Client: How does an antibody grip a helical surface where methionine, leucine and isoleucine lie among histidines and charges of both signs? My target is ClpS, the Clp protease adapter from Candidatus Pelagibacter.

Target: MNNLLKLPKNIRKKKINAPKKIALYLLNDDFTSMDFVVKILIMYFNKHNHEAEKLMIKVHTYGKALCGIYSLDIGITKRNAVNKYSRDNSYPLKCISKKI

Starting antibody Fv: VH: EVQLQQSGAELVKPGASVKISCKASGYTFTKASMNWVKQSRGKSLEWIGYIFPVFGYTNYNQRFKGKATLTVDKSSSTAYIQLNSLTSEDSAVYYCARSTLDPEFGMDYWGQGTSVTVSS VL: DIVMTQTTSSLSASLGDRVTISCRASQDISKFLNWYQQKPDGTVKLLLYYASKLQSGVPSRFSGSGSGTDYSLTISNLEPEDIATYYCQQEVGYPFTFGGGTKLEIK

Co-folded model of the target and the binder:
């Protein structure tokens, strides 16, 4: 009797997680220019100019602002890209993520 | 509750200037924006511009650049619009209107309006 | 400038009726569309923001819908206090612009 009919098969599927979302925030600091924050919000978070201006002021006045909610993989990639771009431009601007 | 109290009606001659006040209460003045809106008799609303009191940061409708100047006094929680070189076309009701810093929200609280009449 | 068009300038209806007021933008405004009510005495109130979100204290008989360029305000079960002019307004592009208004009269 050949064992091919009883192949162990755990086709190991990754567990299908419920779609996890993460929230990305920009944090206030004393050194990043307002124009750079607006640029980040437009370029990386697809905000219109008015949205970006409001969120930039919100970062200053509330200490942080929600910039968007993304799937886990997209959100992590975007967070890392924002932080890298900020450092490449010599700004300490910090993008953080929070699981929802 | 949020309240915006505007200064009283103005009757002025052509070429003069006027300054309208908008005193805010019931919220933190520096954590919102203040808009100004014009309405000529029998016509629609027209956005003049806004100011963020925290920095005095402004954005103007191009049609009102040189006509209108937006300022604030943070210590009295008061916003101002100054209108220069008045003509009969400047006769209108002028509203102040607050917006929160949430991008989705509109102008959620409005002043009672200030009538400006420019008579020749 | 983004042109906001309310093709109906005046509208007459009976108490208890359901009416719909249309607003069209000259380009996609991504639901950054607000609705304001102006009473005959000049008082202005925000009714709806972000196309369909109800402002605090506004009766649930007011609702909004739309996306892209086409938006509408629906008022169900008209009340006497609904006598007003209704304006749409976009906040996606500078300058912010209003529609021409729709004056609602109750028969």
């Amino acid at each position: 009797m050949n064992n091919l009919l009883k192949l162990p098969k755990n086709i190991r599927k990754k567990k299908i997680n419920a779609p996890k979302k993460i929230a990305l925030y920009l944090l206030n600091d004393d050194f990043t220019s307002m124009d750079f924050v607006v640029k980040i919000l437009i370029m990386y978070f697809n905000k219109h100019n008015h949205e970006a201006e409001k969120l930039m002021i919100k970062v200053h006045t509330y200490g942080k602002a929600l910039c968007g909610i993304y799937s886990l993989d997209i959100g992590i990639t975007k967070r890392n890209a924002v932080n890298k771009y900020s450092r490449d431009n010599s700004y300490p601007l910090k993008c953080i993520s929070k699981k929802i | 509750e949020v309240q915006l109290q505007q200064s009283g009606a103005e009757l002025v001659k052509p070429g003069a200037s006027v300054k309208i006040s908008c005193k805010a209460s019931g919220y933190t003045f520096t954590k919102a924006s203040m808009n100004w809106v014009k309405q000529s008799r029998g016509k629609s609303l027209e956005w003049i511009g806004y100011i963020f009191p925290v920095f005095g940061y402004t954005n103007y409708n191009q049609r009102f650049k040189g006509k209108a100047t937006l300022t604030v006094d943070k210590s009295s929680s008061t916003a101002y619009i100054q209108l220069n070189s008045l003509t009969s076309e400047d006769s209108a009701v002028y509203y102040c209107a607050r917006s929160t810093l949430d991008p989705e929200f509109g102008m959620d609280y409005w002043g009672q309006g200030t009538s400006v009449t420019v008579s020749s | 400038d983004i042109v906001m068009t309310q093709t109906t300038s005046s509208l007459s209806a009976s108490l208890g009726d359901r009416v719909t007021i249309s607003c069209r933008a000259s380009q996609d405004i991504s639901k950054f569309l607000n609705w304001y009510q102006q009473k005959p005495d000049g008082t202005v109130k925000l009714l709806l923001y972000y196309a369909s979100k109800l402002q605090s204290g506004v009766p649930s008989r007011f609702s909004g819908s739309g996306s892209g360029t086409d938006y509408s305000l629906t008022i169900s079960n008209l009340e006497p206090e609904d006598i007003a002019t209704y304006y749409c307004q976009q906040e996606v592009g500078y300058p912010f612009t209003f529609g021409g208004g729709t004056k609602l009269e109750i028969k």

Consultant: It has to cover the greasy patches while finding partners for the polar groups it buries. Nothing here is measured; structures and outcomes alike are computed predictions. Numbering is sequential along each chain. Binder residues are marked heavy or light, and all others are the target's.

Client: The first mutant has lysine in place of heavy Phe105, whose backbone hydrogen-bonds to Lys54, and aspartate in place of light Tyr94, which packs against and hydrogen-bonds to His50 and Glu53. Worth it?

Consultant: Probably, yes. A gain in binding is predicted, so this becomes the reference, the design we build on and compare against. Heavy Lys105 keeps the backbone bond, and light Asp94 rests against His50, which gains hydrogen bonds from heavy Tyr50, heavy Asn59 and the light Gly93 backbone. That network may explain the gain, though neither swap can be credited alone.

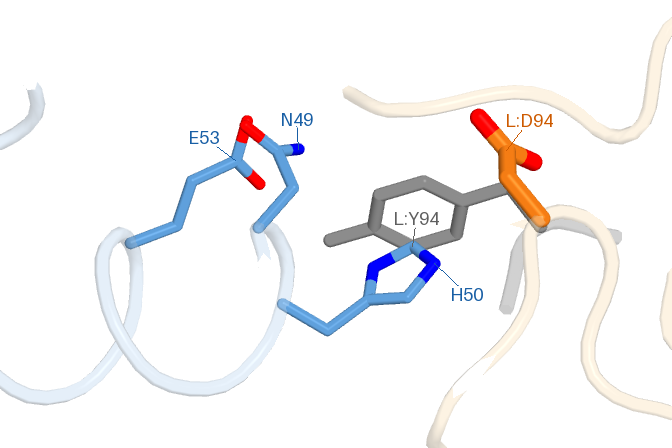
Aspartate (orange) in place of light Tyr94 (gray), with target Asn49, His50 and Glu53 (blue). Only one of the repeated predictions is pictured each time, with dashes for its possible hydrogen bonds; only those that persist from model to model count as bonds in the text.

Client: Rate glycine in place of light Phe32, which lies against His48 and Glu51.

Consultant: Neutral, most likely. The ring's contacts go, as do several to His50, so the contacts don't explain the tie.

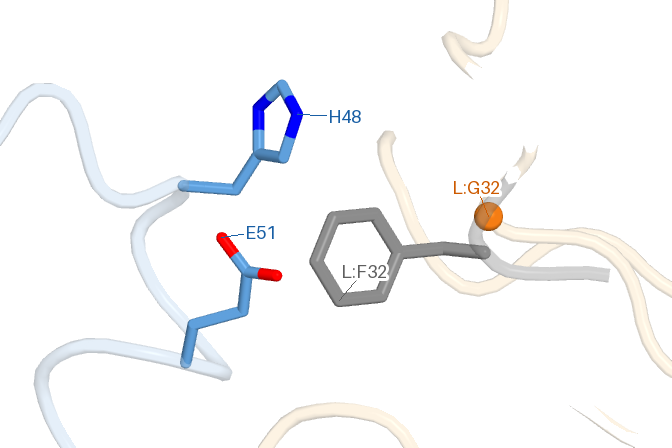
Glycine in place of light Phe32, with His48 and Glu51.

Client: Light Glu91 only grazes His50 and Lys54. How would tryptophan in its place change the interaction?

Consultant: It is predicted to weaken it greatly. No reliable complex emerges. Perhaps the indole is too bulky, or the negative charge near Lys54 matters.

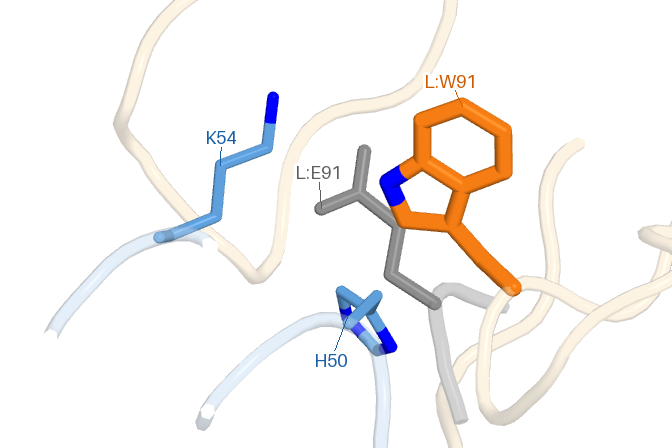
Tryptophan in place of light Glu91, with His50 and Lys54.

Client: What's the verdict on isoleucine in place of heavy Tyr50, which leans on His50 and hydrogen-bonds to it and Glu53?

Consultant: Unfavourable, with much weaker binding expected. The antibody can't be placed with confidence, plausibly because isoleucine offers neither the ring nor the hydroxyl.

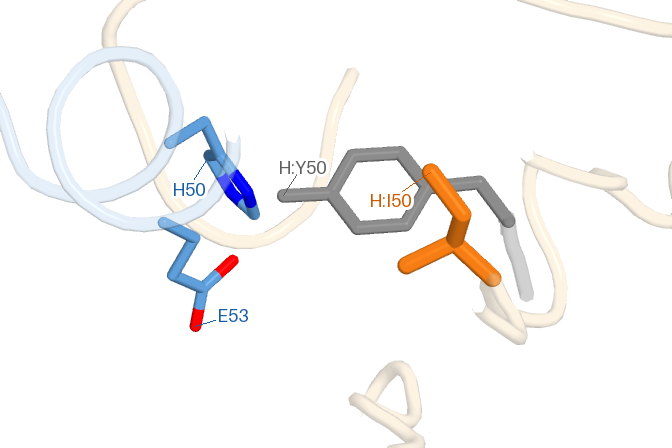
Isoleucine in place of heavy Tyr50, with target His50 and Glu53.

Client: I'm thinking about threonine in place of light Phe96, another neighbour of His50. Worth it?

Consultant: Probably not; binding is predicted to fall sharply, leaving no trustworthy pose. Threonine may be too short to reach the histidine.

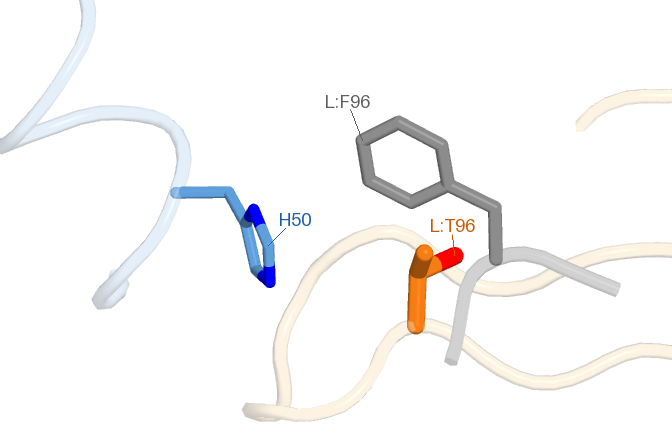
Threonine in place of light Phe96, with His50.

Client: Rate valine in place of heavy Tyr57, which touches and hydrogen-bonds to Glu53, plus leucine in place of light Phe32, beside His48 and Glu51.

Consultant: Neutral, most likely, but the antibody sits differently. Heavy Val57 brushes Tyr62 and light Leu32 meets Asn83, so the tie says little about the original site.

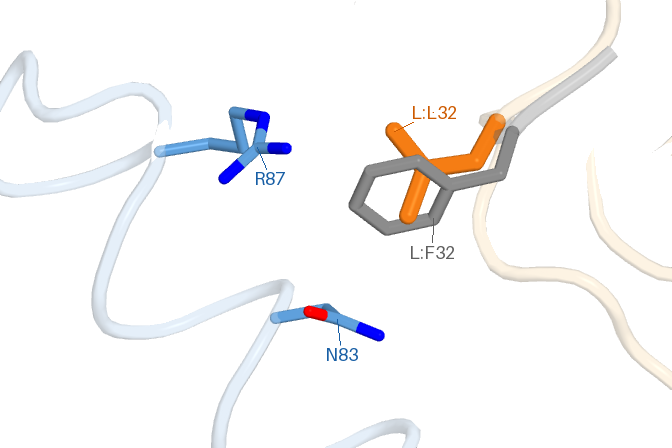
Leucine in place of light Phe32, with Asn83 and Arg87.

Client: How would binding change with methionine in place of light Glu91, near His50 and Lys54, and asparagine in place of light Val92, which contacts His48?

Consultant: It would likely weaken. Light Met91 has no lasting contact. Hydrogen bonds appear, including one from light Asn92 to His48, but the heavy chain loses packing against Leu55, Thr61 and Tyr62, which may outweigh them.

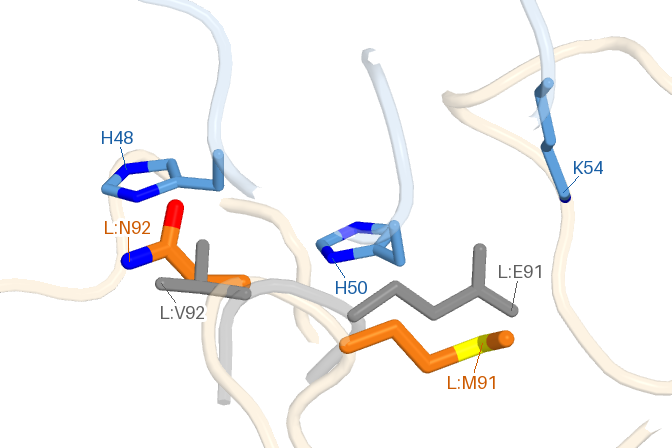
Asparagine in place of light Val92 and methionine in place of light Glu91, with His48, His50 and Lys54.

Client: What's the verdict on serine in place of heavy Tyr50, the partner of His50 and Glu53?

Consultant: Unfavourable: predicted binding is far weaker, with no dependable structure. Serine and isoleucine together suggest that this position needs a hydroxyl held at a ring's length.

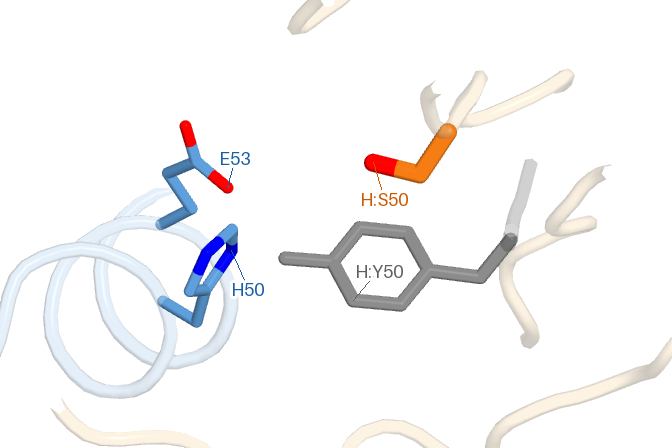
Serine in place of heavy Tyr50, with target His50 and Glu53.

Client: Consider glycine in place of light Ser30, which skims His48, and glutamine in place of light Glu91, by His50 and Lys54. Worth it?

Consultant: Probably not; a large loss is predicted, and the pose is uncertain. Glutamine keeps glutamate's shape, and all three mutants lacking that charge suffer, hinting that it matters. The glycine could also contribute.

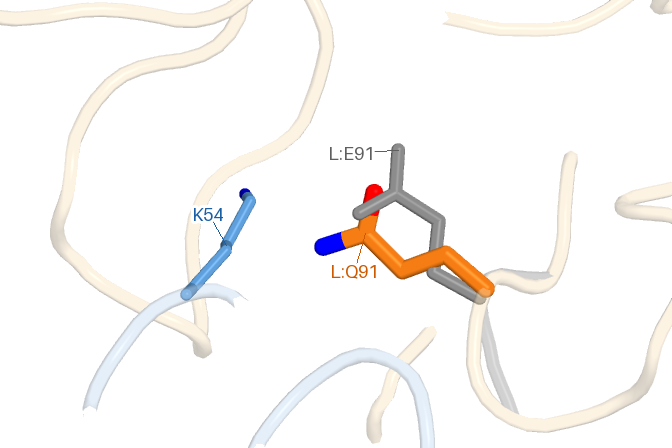
Glutamine in place of light Glu91, overlaid on the reference pose, with Lys54.

Client: Rate glycine in place of heavy Leu101, which covers Ile57, Lys58 and Tyr62, with tyrosine back in place of light Asp94, against His50.

Consultant: Very harmful, most likely. No convincing arrangement appears. Stripping a hydrophobic contact and undoing an earlier swap could both cost something.

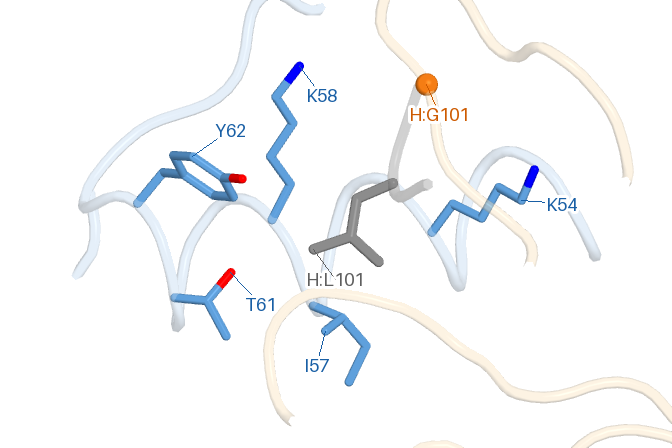
Glycine in place of heavy Leu101, overlaid on the reference pose, with Ile57, Lys58 and Tyr62.

Client: How would the interaction change with histidine in place of heavy Tyr57, bonded to Glu53, and glutamine in place of light Phe96, against His50?

Consultant: It likely wouldn't. Heavy His57 keeps the Glu53 hydrogen bond, and light Gln96 forms one to His50, perhaps offsetting others that His50 loses. The first mutant remains the reference.

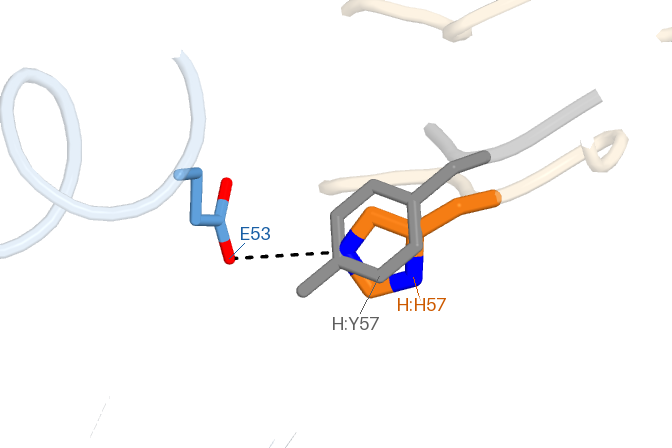
Histidine in place of heavy Tyr57, with Glu53.

Client: What's the verdict on leucine in place of both heavy Pro103, which touches Glu51 and Leu55, and light Phe96, on His50?

Consultant: Favourable: predicted binding improves, and both swaps enter the reference. Heavy Leu103 keeps proline's contacts and adds Lys54, while light Leu96 still meets His50. Elsewhere, heavy Tyr57 gains a hydrogen bond to Asp35, though some packing on Thr61 and Tyr62 goes. Better cover of Lys54's hydrocarbon stem may help, but the swaps' effects can't be separated.

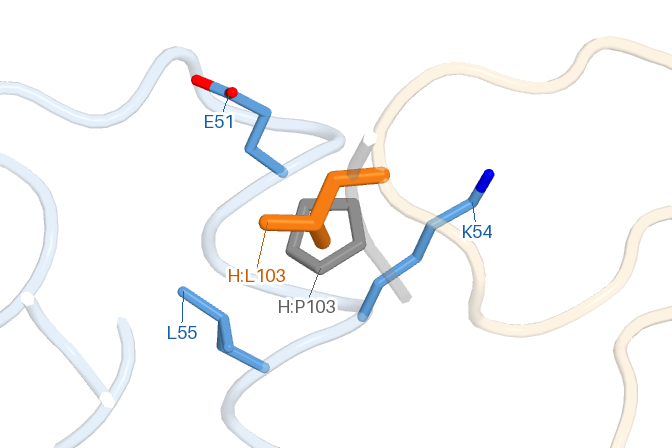
Leucine in place of heavy Pro103, with Glu51, Lys54 and Leu55.

Client: Heavy Phe55 nestles against Met34, Ile57 and His60. Is glutamine in its place worth it?

Consultant: Not for binding; no change is expected. Glutamine keeps those neighbours and hydrogen-bonds to His60 and Thr61, but packing lost elsewhere, including heavy Val54 on Ile57, may cancel the benefit.

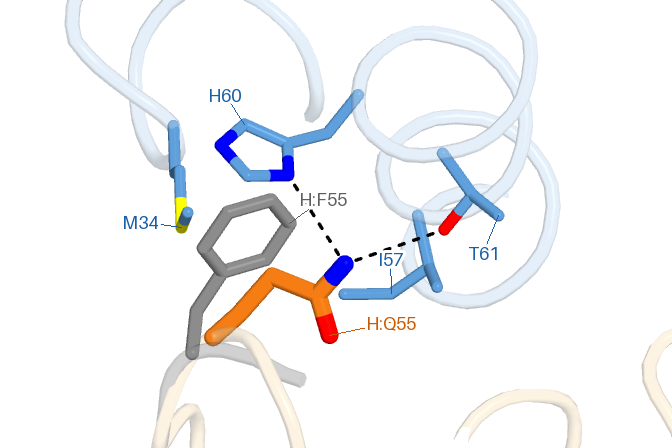
Glutamine in place of heavy Phe55, with Met34, Ile57, His60 and Thr61.

Client: Rate arginine in place of heavy Tyr57, which now touches Met34, Glu53 and Met56 and hydrogen-bonds to Asp35 and Glu53.

Consultant: Highly beneficial, most likely, and this becomes the reference. Arginine still lies along both methionines and forms salt bridges with Asp35 and Glu53. A long stem ending in a positive charge seems to suit acids flanked by greasy residues, even though heavy Tyr50 lets go of Glu53.

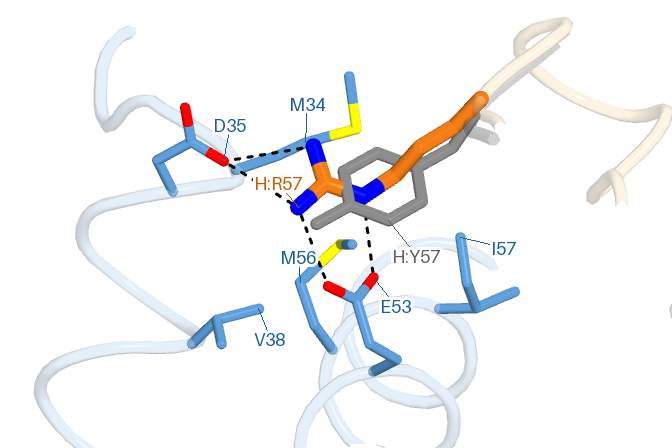
Arginine in place of heavy Tyr57, with Met34, Asp35, Glu53 and Met56.

Client: How would binding change with tyrosine in place of heavy Leu101, on Ile57 and Lys58, and phenylalanine in place of light Val92, on His48?

Consultant: It is expected to weaken severely. Both rings keep those partners, but other packing disappears, including heavy Phe52 on Lys54 and light Phe32 on Glu51. Extra bulk at either position may push neighbours away.

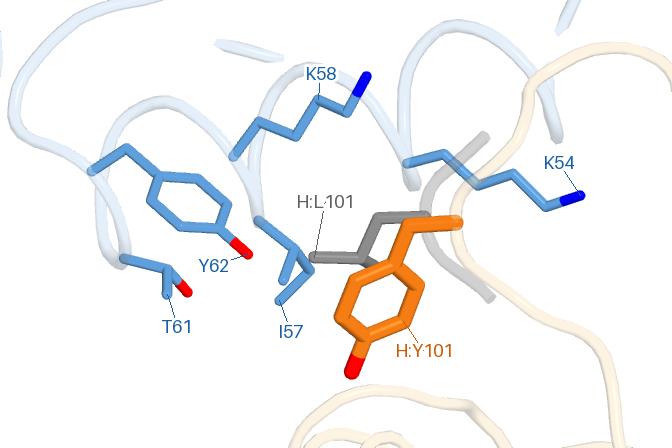
Tyrosine in place of heavy Leu101, with Lys54, Ile57 and Lys58.

Client: What's the verdict on serine in place of heavy Phe55, against Met34, Ile57 and His60, plus glutamine in place of light Leu96, against His50?

Consultant: Unfavourable, with weaker binding predicted. Serine scarcely reaches Met34 and Ile57. Glutamine hydrogen-bonds to His50, while heavy Tyr50 stops doing so. Either the uncovered hydrophobic patch or that exchange could be responsible.

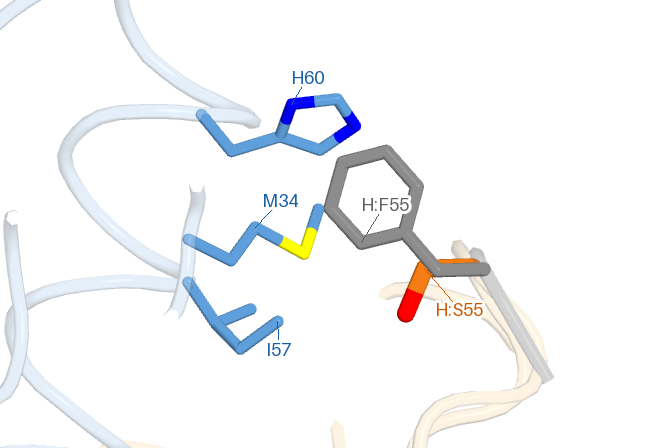
Serine in place of heavy Phe55, with Met34, Ile57 and His60.

Client: I'm considering asparagine in place of light Gly93, whose backbone bonds to His50, and glutamine in place of light Asp94, which rests on it. Worth it?

Consultant: Probably not; binding is predicted to fall. Both new residues hydrogen-bond to Asn49, and glutamine to His50 too, but heavy Phe52 leaves Glu53 and Lys54, and heavy Lys31 leaves Thr61. The new bonds may come at the expense of heavy-chain packing.

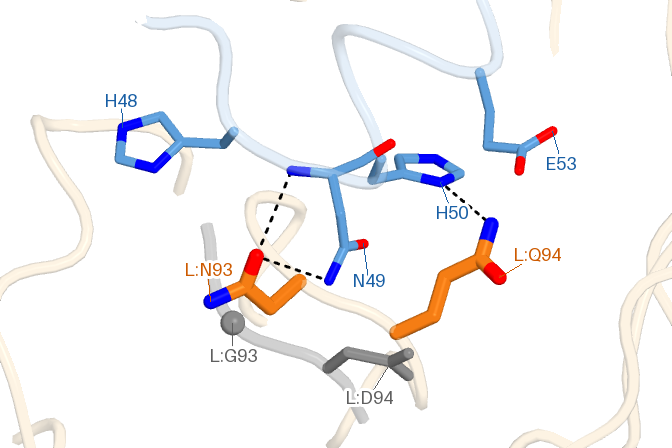
Glutamine in place of light Asp94 and asparagine in place of light Gly93, with Asn49 and His50.

Client: Rate arginine in place of heavy Leu101, which sits on Ile57 and Lys58.

Consultant: Very harmful, most likely. The antibody shifts to another pose, where the arginine forms a salt bridge with Asp30. A positive charge probably fits poorly beside Ile57 and two lysines.

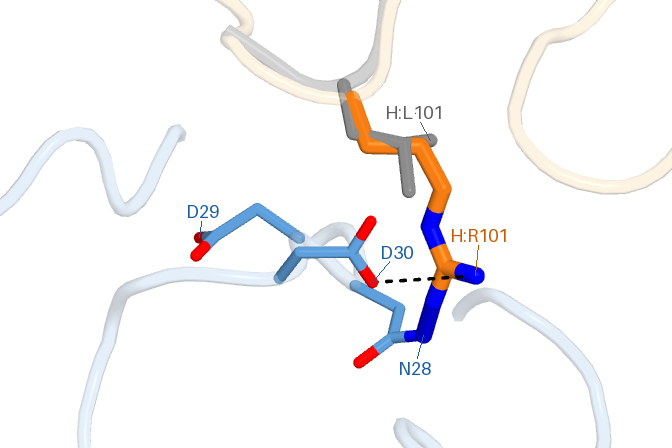
Arginine in place of heavy Leu101, with Asn28, Asp29 and Asp30.

Client: Which design comes out best?

Consultant: The one carrying heavy Arg57, heavy Leu103, heavy Lys105, light Asp94 and light Leu96. It is predicted to bind far better than the start, with a confidently modelled interface.

Its sequence: VH: EVQLQQSGAELVKPGASVKISCKASGYTFTKASMNWVKQSRGKSLEWIGYIFPVFGRTNYNQRFKGKATLTVDKSSSTAYIQLNSLTSEDSAVYYCARSTLDLEKGMDYWGQGTSVTVSS VL: DIVMTQTTSSLSASLGDRVTISCRASQDISKFLNWYQQKPDGTVKLLLYYASKLQSGVPSRFSGSGSGTDYSLTISNLEPEDIATYYCQQEVGDPLTFGGGTKLEIK

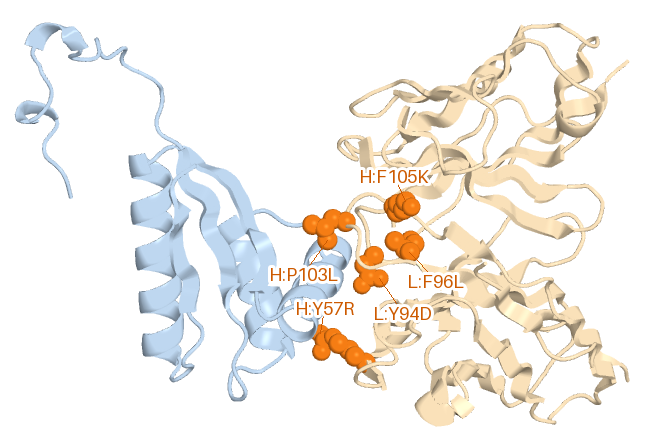
The final complex, with the target pale blue, the binder pale orange and side chains that differ from the start as orange spheres.

Client: So what does this target want from a binder?

Consultant: The predictions most clearly favour arginine at heavy 57, bridging Asp35 and Glu53. Around target His50, they favour tyrosine at heavy 50 and a side chain long enough to reach it at light 96, such as leucine. Light Gly93 and light Asp94 also look useful there, though that evidence comes from paired swaps.

Along the helix, they favour leucines at heavy 101 and 103, phenylalanine or glutamine at heavy 55, and keeping heavy Phe52's packing, the backbone bonds to Lys54 and light Glu91 nearby. They argue against shrinking heavy Tyr50, threonine at light 96, positive charge at heavy 101, rings at both heavy 101 and light 92, and hydrogen bonds bought by giving up packing.